The target is the large ribosomal RNA subunit accumulation protein YceD from Gammaproteobacteria.

Target sequence: MSYEQLPKKIDPIKFVTLETSLSGTINLEDMTRLSACIEGGDPLVSADLKFYRSRQGFRIIEGSCRAQVNLLCQRCLEPTAVPLEAKIALVIVSDDERAKKLPKQYDALILQETPISLAEMVEEELLLCLPSVPRHSDEQCNASMSDYEDSEAVEVTKPNPFDVLSTLKKE

Starting minibinder sequence: SIFEALYRRTKYRPLFEEVIRLLERNPNAGVEEILRIIEAFGEPVPLAILLGIEEIAEEIRRRAAQ

The two are predicted to dock like this:
């Protein structure tokens, strides 16, 4: 069990040289973009990261991170708990051209300056885990369980990508 | 911004670029045209990517109105 609070700023190149392993927690409140997309959650995000150079010379950050967040169920509009787990596989590169040449299993971390925010790096991985249509299981979604739902009765008037995506499923 | 955080991700960058091209040619393009681009991507798109698309669409439309 790792309880260590991880540093807010890191130099990823230095960590690669030192073959650093990080295991600990990051404050969800430092993830302002993720916090804006959720209905709260566990204030501690856990992360396990390794920084190393591959045999081919790539500077790699690998590991995982885990968060527990609440999202609005798109069926009943009440909060539902959503566990997030992101697998992290990043190659540190200096520009977009090198980023385009990476093996499919890796994403690029384009490093323009150091140090960088660890919370922001991990936040970006967690953002990609957010489901576009979070829902309770059918047993847990009480507002819709008593009858069939007439979706034509719900007026969808705002230009909202989430609202428009739900209409695509109607055929 | 969410768009800035996610734009350089290799998998989703073509999706953002297609929406940008659409709106630069026609800032008044409707939501239906954006959704066709998203559907053509061929796989589920995370919530954050949808938010990033909304952000850049609003920015392009705002600039065109000035």
């Amino acid at each position: 069990m790792s309880y260590e609070q991880l540093p807010k700023k890191i130099d990823p190149i230095k960590f690669v040289t030192l073959e650093t392993s990080l295991s600990g927690t990051i404050n969800l409140e430092d993830m302002t973009r993720l916090s804006a997309c959720i209905e709260g959650g566990d204030p501690l995000v856990s992360a396990d990261l390794k920084f190393y150079r591959s045999r081919q010379g790539f500077r790699i950050i690998e590991g995982s991170c885990r968060a527990q967040v609440n999202l609005l169920c798109q069926r009943c509009l009440e909060p539902t708990a959503v566990p997030l787990e992101a697998k992290i596989a990043l190659v540190i590169v200096s520009d977009d051209e090198r980023a385009k040449k990476l093996p499919k299993q890796y994403d690029a971390l384009i490093l323009q300056e150091t140090p960088i925010s660890l919370a922001e790096m991990v936040e970006e991985e967690l953002l990609l885990c957010l489901p576009s249509v979070p829902r309770h299981s059918d047993e847990q979604c009480n507002a819709s369980m008593s009858d069939y739902e007439d979706s034509e009765a719900v007026e969808v008037t705002k230009p909202n990508p989430f609202d428009v995506l739900s209409t695509l499923k109607k055929e | 911004s969410i768009f800035e955080a996610l734009y350089r991700r290799t998998k989703y960058r073509p999706l953002f670029e297609e929406v940008i091209r659409l709106l630069e040619r026609n800032p008044n393009a409707g939501v239906e045209e954006i959704l066709r681009i998203i559907e053509a991507f061929g796989e589920p798109v995370p919530l954050a990517i949808l938010l990033g698309i909304e952000e850049i669409a609003e920015e392009i439309r705002r600039r065109a109105a000035q």

All structures and effects on binding described here are computed, and none has been tested experimentally.

## Round 1

I2->T + Y12->I + L51->R changes binder residues that touch target R33, L128 and C37, respectively. The combination seems to diminish predicted affinity. T2 only grazes the target, while I12 and R51 keep the old partners. Making two hydrophobic contacts more polar may be the cost, though no substitution is tested alone.

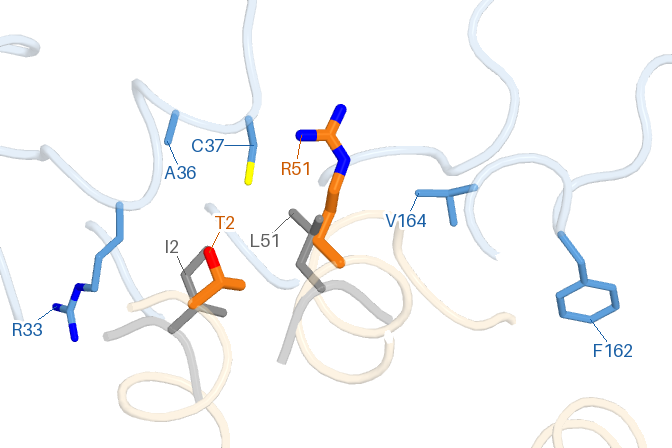
L51->R and I2->T near target R33, C37 and F162, with old side chains gray, new ones orange and target residues blue. Throughout, dashed lines are the polar contacts of just the one model drawn; the text follows the consensus of the predictions, so the two can differ.

## Round 2

A5->N + L47->Y + I49->M alters the binder's contacts with target E124, L130 and L128, respectively. Modeled affinity falls. N5 gains a hydrogen bond to E124 and Y47 retains the backbone hydrogen bond with L130, but M49 loses steady contact. The added interactions apparently do not compensate.

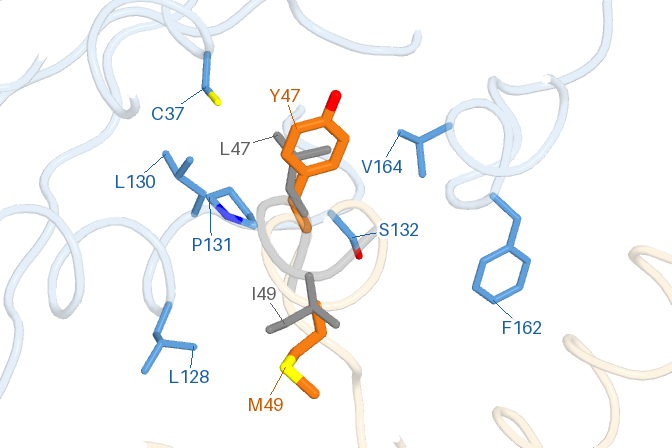
L47->Y and I49->M beside target L128, L130 and S132.

## Round 3

T10->I replaces a residue in the binder's second helix that rests against target A99. Our calculations indicate that it favors complex formation, and it enters the parent sequence. I10 still touches A99, and binder R9 gains a salt bridge to target D107. Isoleucine may suit the nonpolar alanine better, although that bridge also appeared in round 1 and cannot alone explain the gain.

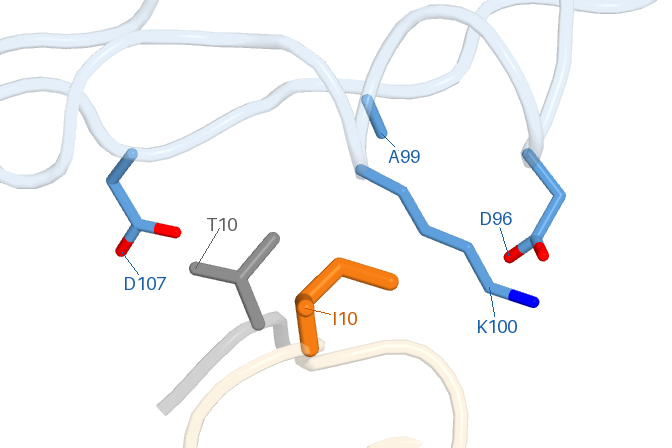
T10->I with target D96, A99, K100 and D107.

## Round 4

A5->L enlarges a first-helix residue lying against target E124. It is expected to lower affinity. L5 also reaches target E123, but binder R9 loses contact with target L128, and binder L47 loses its backbone bond with target L130. A bulky hydrophobic group probably fits this acidic patch poorly.

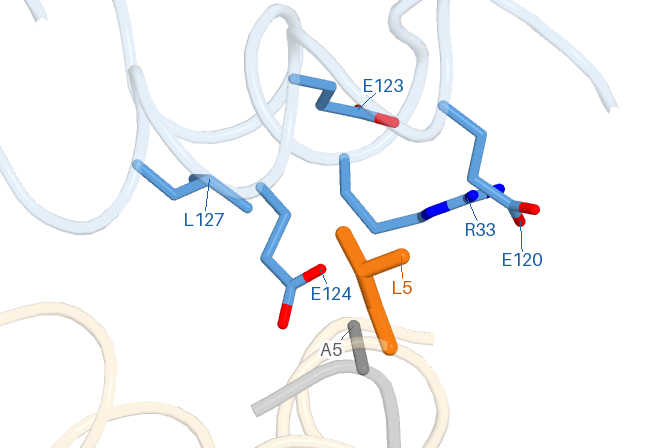
A5->L among target R33, E123 and E124.

## Round 5

In A5->H + I38->A + E54->I, binder A5 starts against target E124 and I38 against target F162, while E54 has no steady partner. The set seems to diminish predicted affinity sharply. H5 hydrogen-bonds to target R33 and I54 meets target F162 and L165, but A38 loses contact. Alanine may be too short to cover the aromatic ring, though any of the changes could contribute.

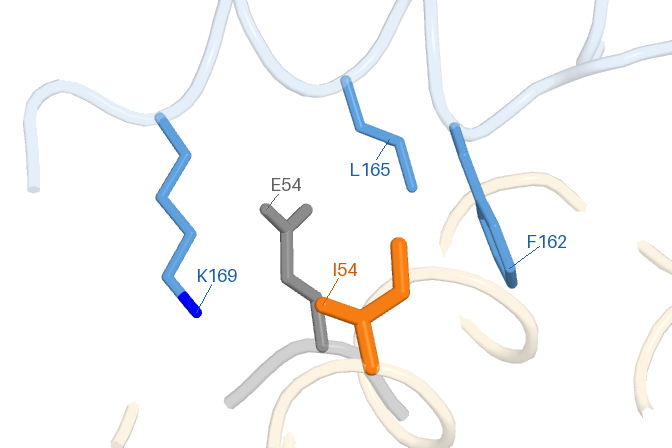
E54->I near target F162, L165 and K169.

## Round 6

A5->L + L35->R modifies the binder where it meets target E124 and, from its third helix, F162. Computed affinity falls. L5 touches target R33 and E124, while R35 makes no lasting contact. Because A5->L was unfavorable alone, this says little about R35.

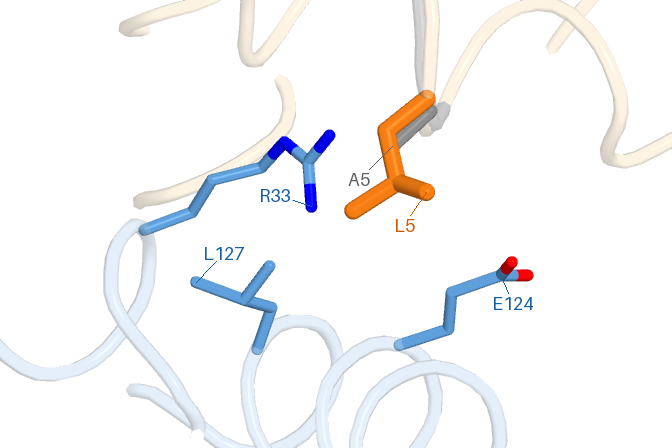
A5->L beside target R33, E124 and L127.

## Round 7

L35->R + L51->P replaces binder leucines that touch target F162 and C37. Our calculations indicate that the pair favors complex formation, so both join the parent sequence.

R35 now lies against F162, and P51 only brushes target C37 and V164. Along the binder's fourth helix, L50 regains F162, I53 meets L165, and R61 hydrogen-bonds to the backbone of T167. Proline may reposition this helix against the target's C-terminal tail, but its contribution is not isolated.

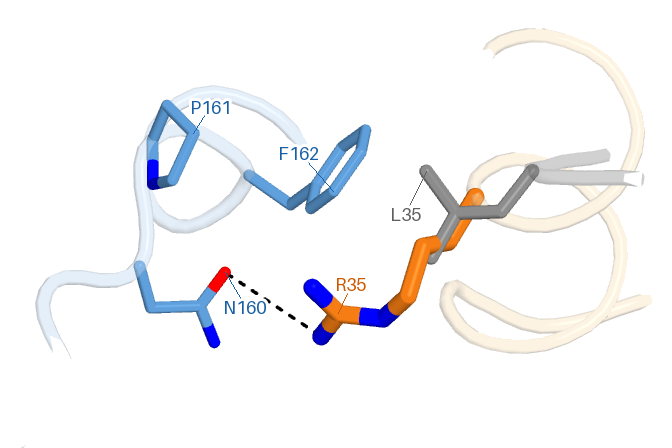
L35->R with target N160, P161 and F162.

## Round 8

A5->L + L47->V changes the binder's contact with target E124 and the residue bonded to the backbone of target L130. The pair is expected to lower affinity greatly, and no reliable binding arrangement emerges. Valine's shorter, branched side chain may fit less well against L130, compounding the cost of L5.

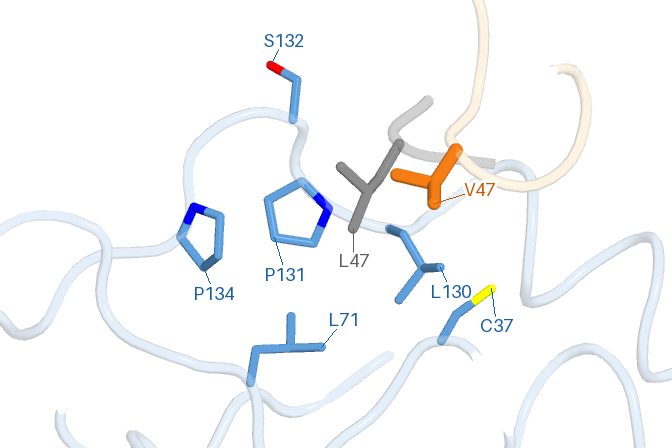
L47->V near target L130, P131 and S132.

## Round 9

In P46->E + L50->I + E58->A, binder P46 starts against target L128, L50 against P161, F162 and V164, and E58 at the edge of T167. Predicted affinity seems to collapse, and the binder's placement becomes uncertain. A charge beside L128 and altered branching beside F162 are both plausible causes.

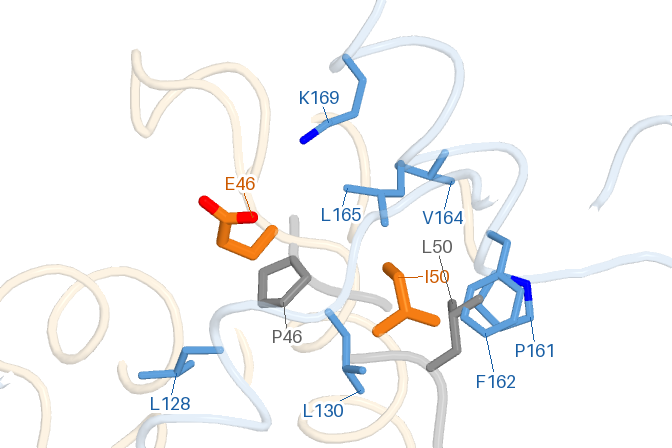
L50->I and P46->E with target L128, P161, F162 and V164.

## Round 10

R61->A removes a fourth-helix side chain that hydrogen-bonds to the backbone of target T167 and touches L168. Modeled affinity falls steeply. A61 has no steady contact, suggesting that this position needs a long side chain to reach the target's tail.

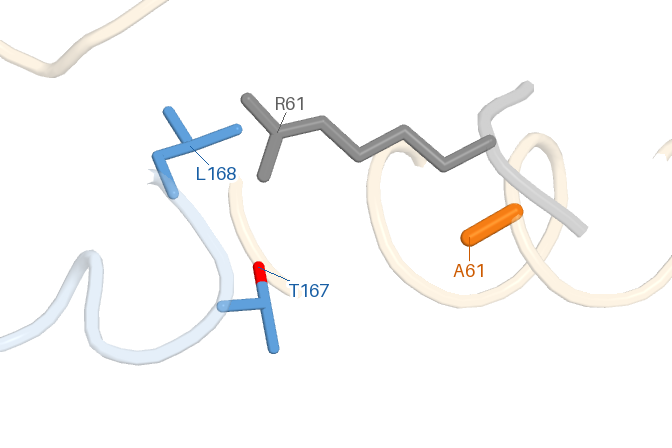
R61->A beside target T167 and L168.

## Round 11

R8->K + I38->V + E58->R changes binder residues that form a salt bridge with target E124, touch F162 and graze T167, respectively. R8 also sits close to the like-charged target R33. Our calculations indicate that the set favors complex formation, and it is carried into the parent sequence.

K8 keeps the bridge without the close approach to R33, while V38 and R58 retain the old contacts. Binder E54 gains hydrogen bonds to target S166 and binder L23 reaches target L168, although R61 loses its hydrogen bond. Reduced repulsion and a better fit to the tail may both help.

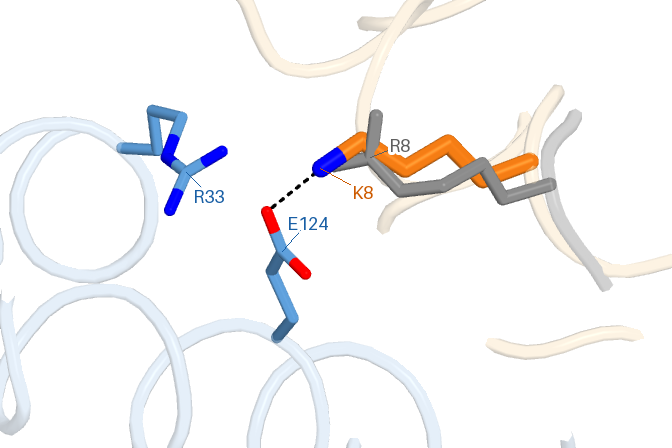
R8->K with target R33 and E124.

## Round 12

S1->R + P46->I replaces the binder's first residue, which skims target R33, and the loop proline against target L128. The pair is expected to lower affinity greatly, leaving no dependable model of the complex. R1 may repel R33, and, as in round 9, the loop may need proline's rigidity.

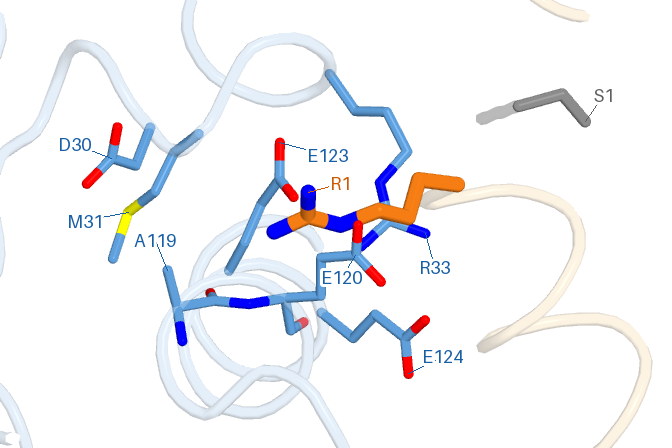
S1->R near target D30, R33 and E120, with the variant overlaid on the parent's pose.

## Round 13

A5->S + A57->L enlarges binder alanines that touch target E124 and L168. The pair seems to diminish predicted affinity severely. S5 hydrogen-bonds to target R33 and E124, and L57 adds target L165, but binder L23 loses L168. Crowding around L168 is possible, though the contacts do not explain so large a drop.

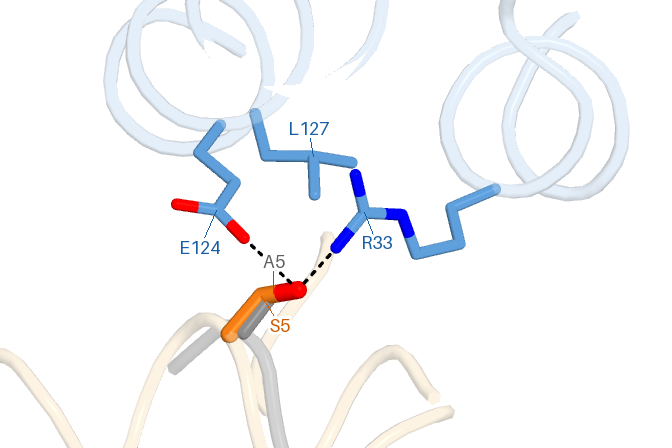
A5->S among target R33, E124 and L127.

## Round 14

In R35->A + L50->M + E54->A, binder R35 and L50 both start against target F162, L50 also touches P161, and E54 hydrogen-bonds to S166 and T167. Computed affinity falls. A35 keeps F162, M50 trades P161 for V164, and A54 loses the hydrogen bonds. Binder L23, V31 and I34 all lose target L168, suggesting a looser hold on the tail.

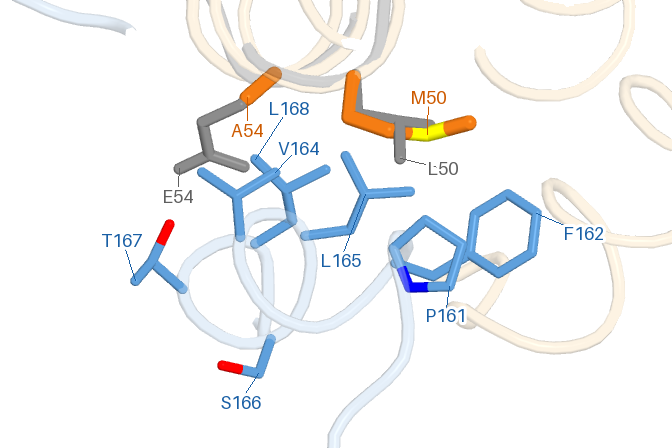
E54->A and L50->M along target P161, F162, S166 and T167.

## Round 15

R9->K + V31->K changes a binder arginine that forms salt bridges with target D107 and E125 and touches L128, plus a valine against target F162 and L168. Our calculations indicate that the pair strongly disfavors complex formation, with no trustworthy pose. Lysine may span the acids less well than arginine's broad guanidinium group, while K31 would put charge into a hydrophobic contact.

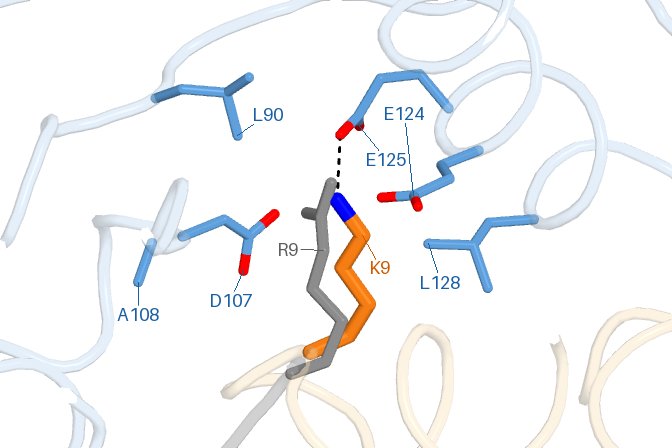
R9->K with target D107, E125 and L128.

## Round 16

L6->Y + R9->E + I53->G alters the binder's light contact with target L127 and L128, its bridges to D107 and E125, and its contact with L165. The set is expected to lower affinity greatly, and the binding mode is unresolved. E9 would face like charges, while glycine removes a hydrophobic side chain and may destabilize the fourth helix.

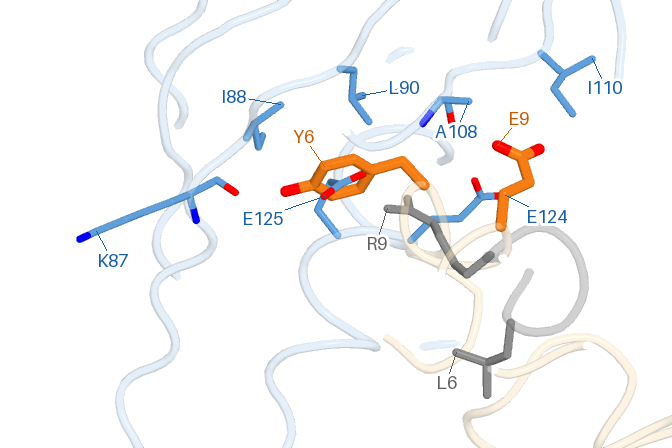
R9->E and L6->Y near target L90, I110, E124 and E125, with the variant overlaid on the parent's pose.

## What the predictions favor

The best design comes from round 11 and carries R8->K + T10->I + L35->R + I38->V + L51->P + E58->R. Its interface is modeled confidently, and it is predicted to bind far better than the starting design.

Final sequence: SIFEALYKRIKYRPLFEEVIRLLERNPNAGVEEIRRIVEAFGEPVPLAILPGIEEIAREIRRRAAQ

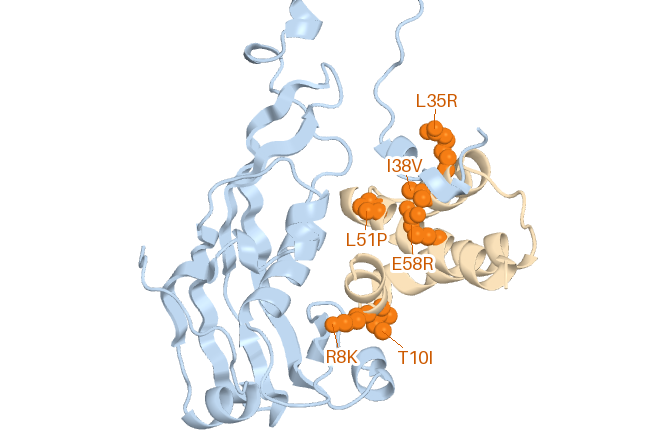
The final complex, with the target pale blue, the binder pale orange and side chains that differ from the start as orange spheres.

The predictions favor positive side chains facing the target's acids: binder K8 for E124, R9 for D107 and E125, and R13 for D96. Nearby, they favor alanine at binder position 5, since every variant replacing it fares worse, even with added hydrogen bonds.

Around target L127, L128 and L130, the preferred binder offers Y12, P46, A48 and L47 with its backbone hydrogen bond. The target's F162, L165 and L168 call for hydrophobic cover from binder L23, V31, I34, V38, L50, I53 and A57. Binder R35 also lies against F162, E54 supplies hydrogen bonds to S166 and T167, and R61 provides reach to the tail.

The models argue against enlarging A5 or shortening R61. Less certainly, because these changes come in combinations, they discourage replacing R9 or P46, stripping E54 of its polar group, and placing charge within the hydrophobic contacts.